User: The target is a class I SAM-dependent methyltransferase from a Candidatus Bathyarchaeota archaeon: MFLSECYRVLRPGGITIHSFLSPTPRNSRQKLLIEADTDPIWTKTPPKEWFSPKPTHVVSKLTRAGFRDIHVERMKSNLIIRAEAVKAFLHSWDVRSAFWKAHEAELAREGLELPDWVVVSGRKLQRTGHTAR
The starting minibinder is: MSPVIHIFLDKDTGELLVVSGGDPDDPELRDKFLYYGDFEELLSDDEEADELIEEVKDEFPDPIAAEQAAKLLEYVRRRYRRR

Folding the sequences together gives this model.
């Protein structure tokens, strides 16, 4: 596992930080984008599981690799795609035109919004600070 | 495709490694480093940190990935800057 290799090569006090899009929408604009990007009906290239994992899964992976002081933060993307730009944006993400045609009225009304960024960080502890040795 | 960015920091050596994309379980992910910077430079509270962030952004042709990388580096500054 790559995270186990990162842990092994980092010096004590080293930090790893991983970011991904939240799988949980905050609003309807994010929900539309997540649907367009993840449902194989709508996308030519549905992402693999690691693309937008549950944050708890990432925390578990970091913990199993040996990282401690794990923090999770959710940051707004603030990337809102307005109606006139929606079609070009969806095309650039390999979303089939069928999605745009099926949701045209809703996309015109709502637009799209990139989901929140989730950041998960972990630290390789210094030996003297955690274990009595 | 939505951006996935991994950052590795070694406080003892001052190394900052930035990787764009890839499966975090892929053993070859480390061969995809886009940027190699200085951790102490990032933690400064002035123009040097802003310049480093802009340099990292320039390594990303995708503007969504560039913006995410900048926000991640600001997160690092906010969380780890010495007080």
């Amino acid at each position: 596992m790559f995270l186990s290799e990162c842990y092994r090569v980092l010096r004590p006090g080293g930090i790893t930080i991983h970011s991904f899009l939240s799988p949980t929408p905050r609003n309807s604009r994010q929900k539309l984008l997540i649907e367009a990007d993840t449902d194989p009906i709508w996308t030519k290239t549905p992402p693999k599981e690691w693309f937008s994992p549950k944050p708890t899964h990432v925390v578990s992976k970091l913990t199993r690799a040996g990282f401690r002081d794990i923090h999770v933060e959710r940051m707004k993307s603030n990337l809102i795609i307005r109606a006139e730009a929606v079609k070009a944006f969806l095309h650039s993400w390999d979303v089939r035109s069928a999605f745009w045609k099926a949701h045209e009225a809703e996309l015109a009304r709502e637009g799209l919004e990139l989901p929140d960024w989730v950041v998960v960080s972990g630290r390789k502890l210094q030996r003297t600070g955690h274990t009595a040795r | 495709m939505s951006p996935v960015i991994h950052i590795f920091l070694d406080k003892d050596t001052g190394e900052l490694l930035v990787v764009s994309g890839g499966d975090p379980d892929d053993p070859e992910l480390r061969d995809k480093f886009l940027y190699y910077g200085d951790f102490e430079e990032l933690l400064s509270d002035d123009e040097e940190a802003d310049e480093l962030i802009e340099e990292v952004k320039d390594e990303f042709p995708d503007p969504i990935a560039a913006e995410q990388a900048a926000k991640l580096l600001e997160y690092v500054r906010r969380r780890y800057r010495r007080r």
Where does it sit?

Model: Its first strand pairs with the target strand carrying I17 and S19, while its third helix covers target I17, W117 and V119. All structures and outcomes here are computed, with no experiment behind them.

User: Binder I5 makes backbone hydrogen bonds with target S19. What does I5→L do?

Model: It is predicted to be neutral, so the parent stays. The pose shifts and L5 has no steady contact, which leaves the unchanged outcome unexplained.

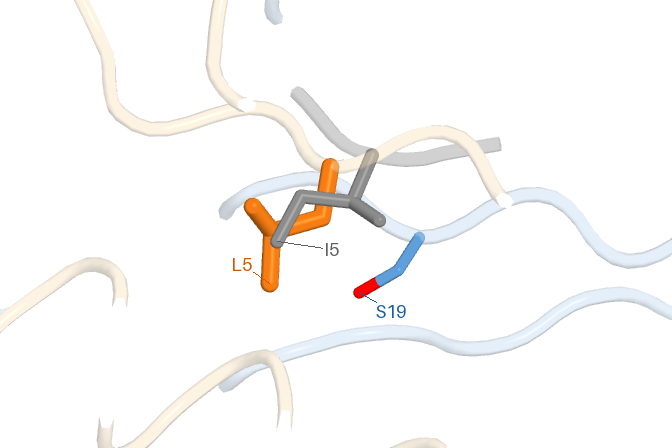
I5→L near target S19, with the old side chain gray, the new orange and target residues blue. These views use one predicted model apiece and draw its polar contacts as dashes; only those that persist from model to model count as bonds in the text.

User: And S2→D + F39→L + V76→Y? These positions touch target W93, I15 (faintly) and I17, respectively.

Model: Predicted affinity decreases, and no reliable pose emerges. Tyrosine may crowd target I17, but the three mutations cannot be separated.

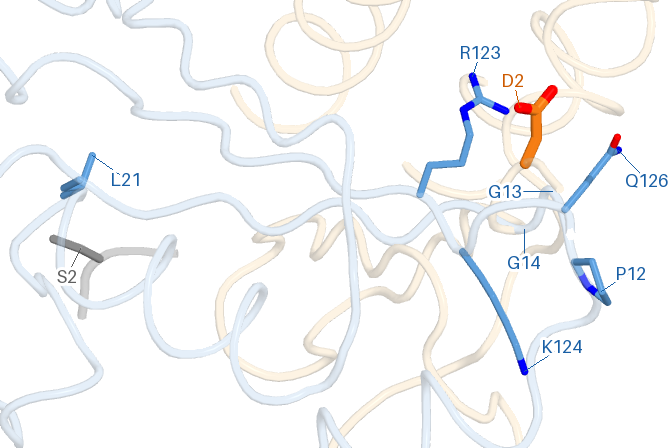
S2→D overlaid on the parent's pose, with target L21 and R123 among the residues drawn.

User: Loop residue P24 rests on target W50. What about P24→K?

Model: Predicted binding is essentially unchanged, and proline stays. K24 finds no lasting partner, but in the shifted pose binder L29 meets target V9, perhaps compensating.

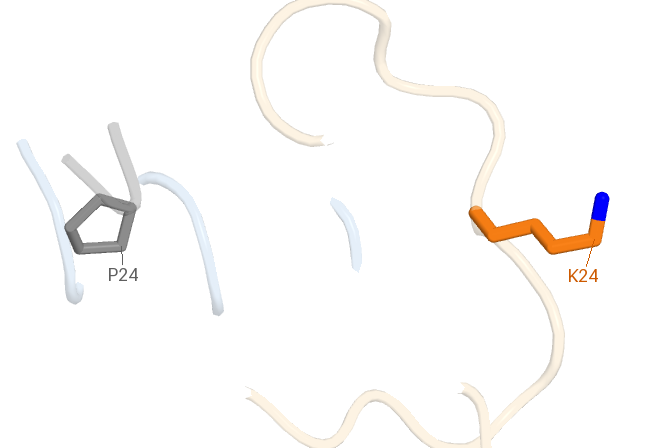
P24→K, with the old binder overlaid on the new pose.

User: Next is G22→S + I64→E + R79→N. G22 grazes target W50, I64 contacts target F89 and W93, and R79 hydrogen-bonds to target H71.

Model: This is a poorer predicted binder, with no dependable pose. Putting a charge against two aromatic rings is a plausible cost, though untested alone.

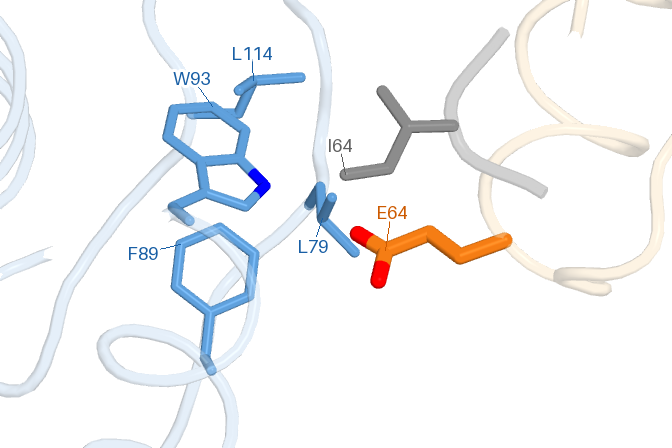
I64→E overlaid on the parent's pose, beside target L79, F89, W93 and L114.

User: What of D10→E + K11→G + R30→L? D10 brushes target L10, K11 has no stable contact, and R30 lies against target F2.

Model: Predicted affinity increases, making this the parent. E10 forms a salt bridge with target R11, G11 grazes that arginine, and L30 contacts target F2, E5 and V9. Glutamate's reach and leucine's nonpolar surface may both help.

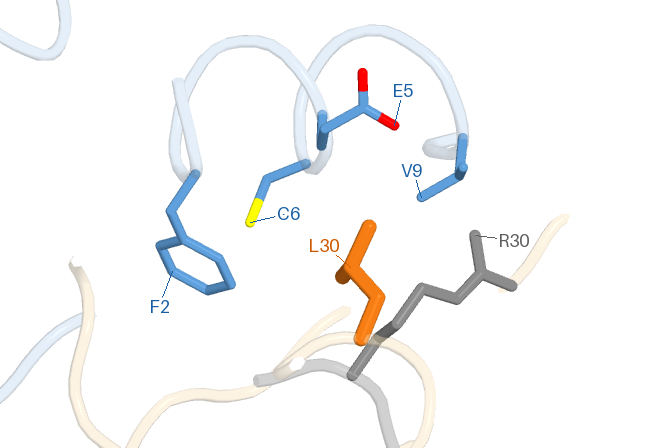
R30→L beside target F2, E5, C6 and V9.

User: Then E10→D + G22→S + S44→T? E10 bridges to target R11, G22 skims target F51, and S44 has no regular partner.

Model: The combination is predicted to be deleterious. D10 loses the bridge, while S22 and T44 make no steady contact. Aspartate may be too short, though it is not the only change.

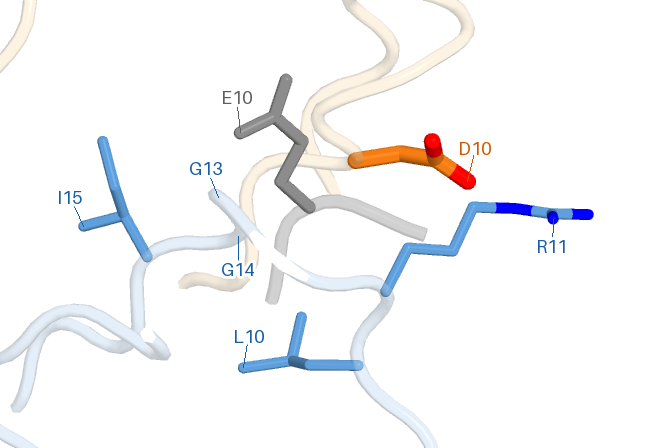
E10→D near target L10, R11 and I15.

User: F8, in the first strand, lightly touches target I15 and T16. How does F8→P fare?

Model: Predicted binding is weaker. P8 loses those contacts and the pose moves, with binder E15 now pairing with target I15. Proline lacks a backbone NH and probably distorts the strand.

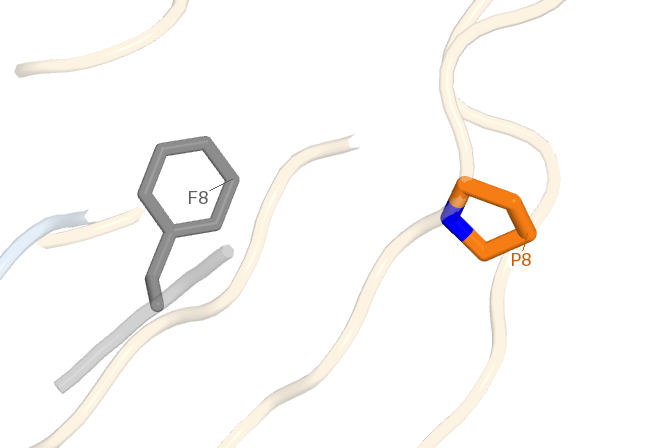
F8→P, with the old binder overlaid on the new pose.

User: E40, in the first helix, has no consistent target contact. What about E40→D?

Model: It is predicted to be neutral and is not kept. D40 also stays off the target, so shortening this acid probably matters little.

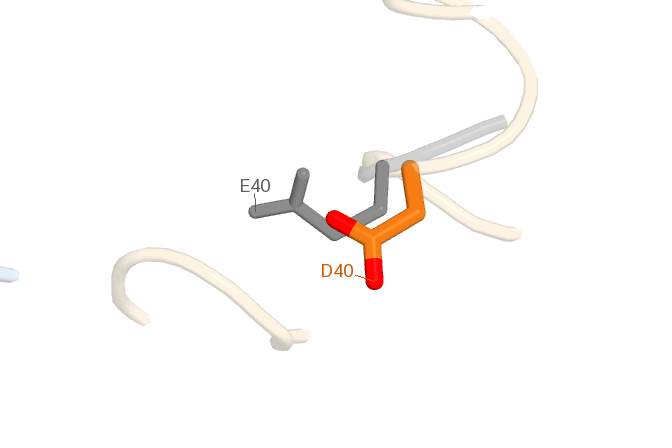
Close-up of E40→D.

User: Consider P3→V + Q68→F + V76→W. P3 touches target L21, Q68 hydrogen-bonds to target S19 and contacts W117, and V76 meets target I17.

Model: Predicted affinity decreases sharply, leaving no trustworthy pose. Phenylalanine cannot make glutamine's side-chain hydrogen bond, and tryptophan may not fit, but any of the three could be responsible.

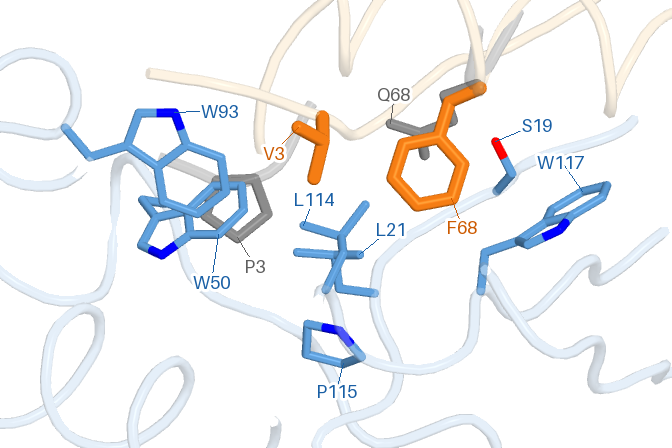
Q68→F and P3→V, with target S19, L21, W93 and W117.

User: And M1→I + I5→P + Y75→V? M1 pairs its backbone with target W93, I5 grazes target S19, and Y75 covers target E73 and V119.

Model: The result is a poorer predicted binder. I1 only brushes target D37 and W93, P5 still grazes S19, and V75 keeps both contacts and adds target M75. The lost backbone bond or another strand proline could explain it.

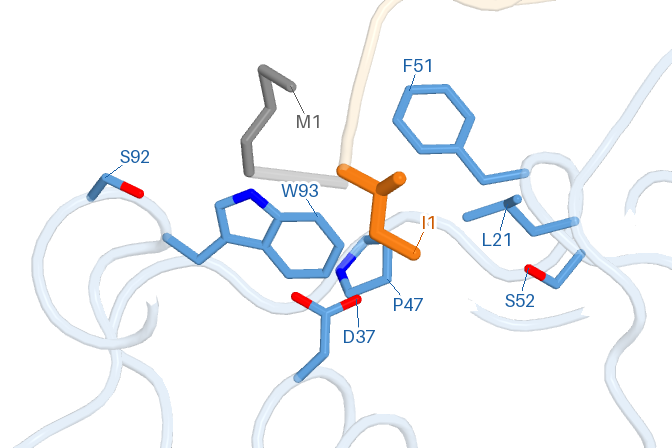
M1→I near target D37, F51 and W93.

User: Y80, in the third helix, leans on target I15. What does Y80→K do?

Model: Predicted binding weakens. K80 still reaches I15, but binder L72 loses target I17. Lysine probably covers this nonpolar patch less well than a ring, and brings positive charge near target R11 and R123.

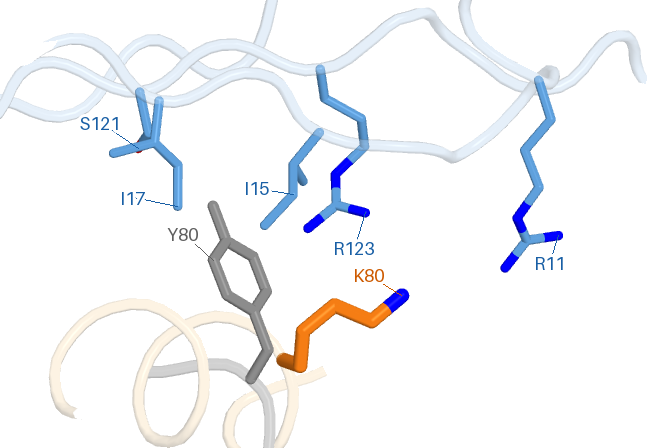
Y80→K beside target R11, I15, I17, S121 and R123.

User: What about D12→F + G22→L + K71→E? D12 and G22 faintly touch target R11 and F51, respectively, and K71 lies on target W117.

Model: Together they are predicted to be deleterious. F12 leaves R11, while the other contacts persist. Losing an acid near arginine, or a cation beside tryptophan, might account for it.

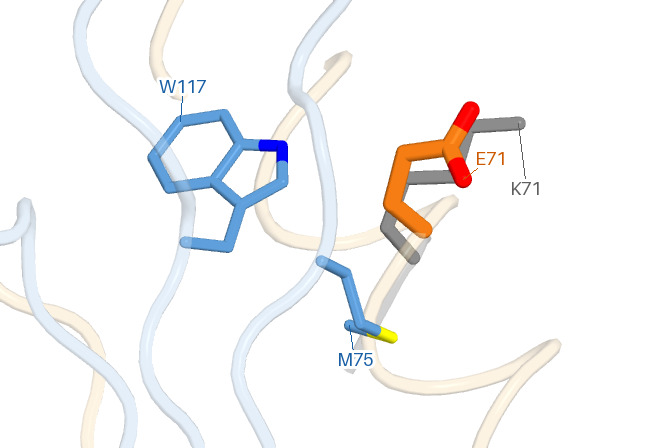
K71→E beside target M75 and W117.

User: Next, D23→R + E67→Q + Y80→I. D23 forms a salt bridge with target K48, E67 contacts target W117, and Y80 contacts target I15.

Model: Predicted binding is much weaker, and the pose is unresolved. Arginine could repel K48 and the ring at 80 is gone again, but neither effect is isolated.

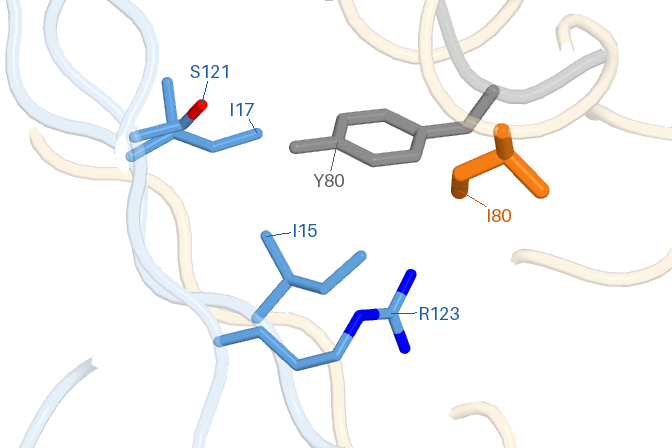
Y80→I near target I15, I17, S121 and R123.

User: How about L9→K + P24→V + R79→Q? L9 brushes target L10 and I15, P24 sits on target W50, and R79 hydrogen-bonds to target H71.

Model: Predicted affinity decreases. K9 grazes I15, V24 trades W50 for faint contacts, and Q79 loses H71. Since P24→K was tolerated earlier, the other two mutations seem likelier causes.

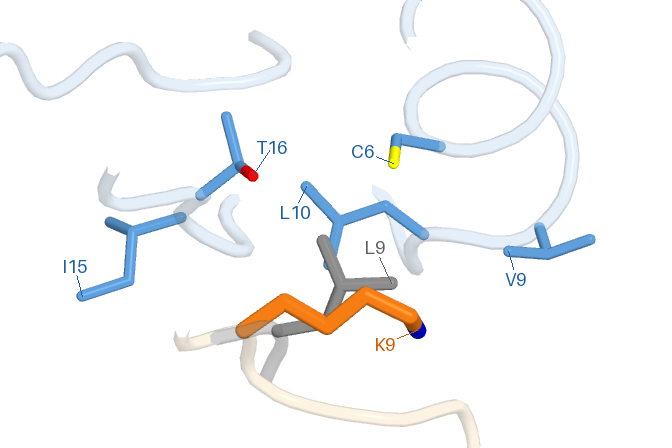
L9→K near target C6, V9, L10, I15 and T16.

User: Loop residue D31 makes no lasting target contact. And D31→P?

Model: This is a better predicted binder and becomes the parent. P31 stays off the target too, but binder I7 and L9 gain target I17, while the bridge to target K48 and contacts with target F2 disappear. Proline may act indirectly by stiffening the loop.

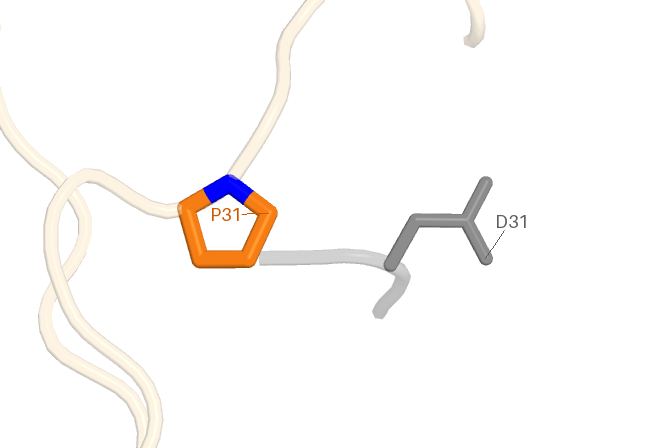
D31→P, with the old binder overlaid on the new pose.

User: What of V4→A + L9→H + E67→H? V4 contacts target F20 and W50, L9 pairs with target I15 and touches I17, and E67 meets target W117.

Model: Predicted binding is weaker. A4 loses F20, H9 keeps the pairing but loses I17, and H67 moves to target L79. The binder's N-terminus also gives up bonds to target D37 and W93. Reduced nonpolar packing may contribute.

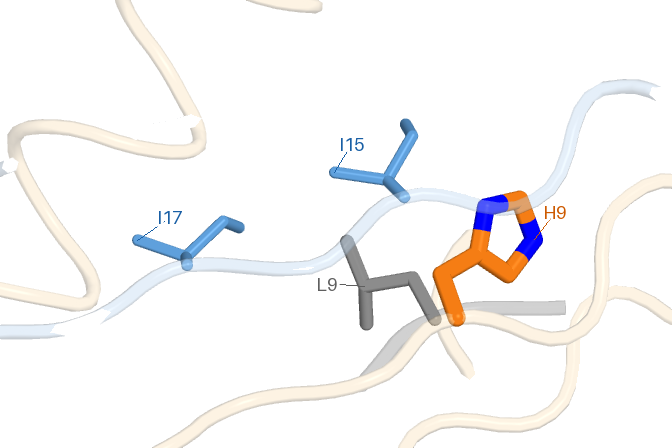
L9→H beside target I15 and I17.

User: P3 now rests on target W93. What does P3→V do alone?

Model: Predicted affinity decreases steeply. V3 merely skims target S19, F20 and L21, and binder M1 loses target F51 and its backbone bond to W93. Proline's rigid ring probably positions the whole N-terminus.

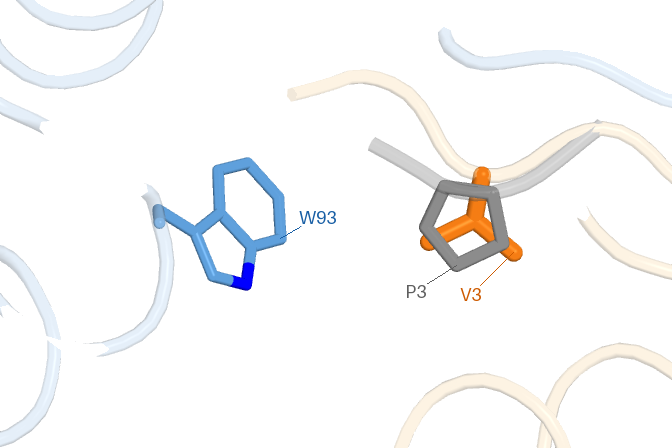
P3→V beside target W93.

User: And L9→I, where leucine pairs with target I15 and contacts I17?

Model: It is predicted to be beneficial and is kept. I9 retains the pairing and now packs against I15, while binder D12 and D25 gain salt bridges to target R11 and K61. Isoleucine's β-branching probably suits the strand.

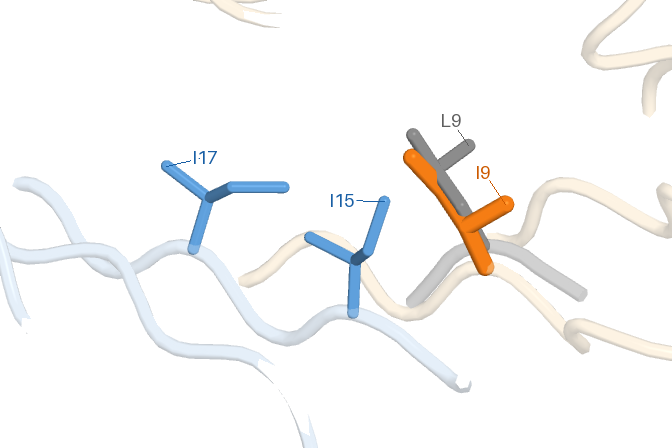
L9→I beside target I15 and I17.

User: Which design is best overall?

Model: The one carrying L9→I + D10→E + K11→G + R30→L + D31→P, a far better predicted binder than the start: MSPVIHIFIEGDTGELLVVSGGDPDDPELLPKFLYYGDFEELLSDDEEADELIEEVKDEFPDPIAAEQAAKLLEYVRRRYRRR

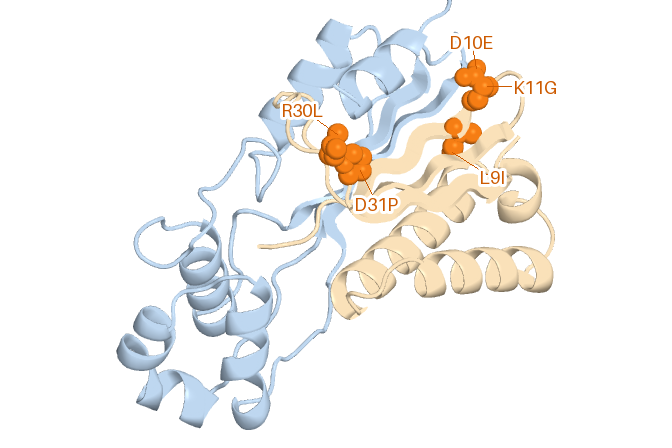
The final complex, target pale blue and binder pale orange, with changed side chains as orange spheres.

User: What does this target want from a binder?

Model: The predictions favor a strand whose I5, I7 and I9 pair with target S19, I17 and I15, flanked by acids at 10 and 12 near target R11. They favor proline at 3 against target W93, and at 31 in the loop.

In the third helix, the modelled interface uses nonpolar I64 against target F89 and W93, Q68 hydrogen-bonding to target S19, L72 and V76 on target I17, and Y80 over target I15. Binder Y75 and R79 engage target H71 and S121.

Single mutations argue against proline at 8, valine at 3 and lysine at 80. Combined mutations suggest, less firmly, avoiding charge at 64, polar residues at 9 and large aromatics at 68 or 76.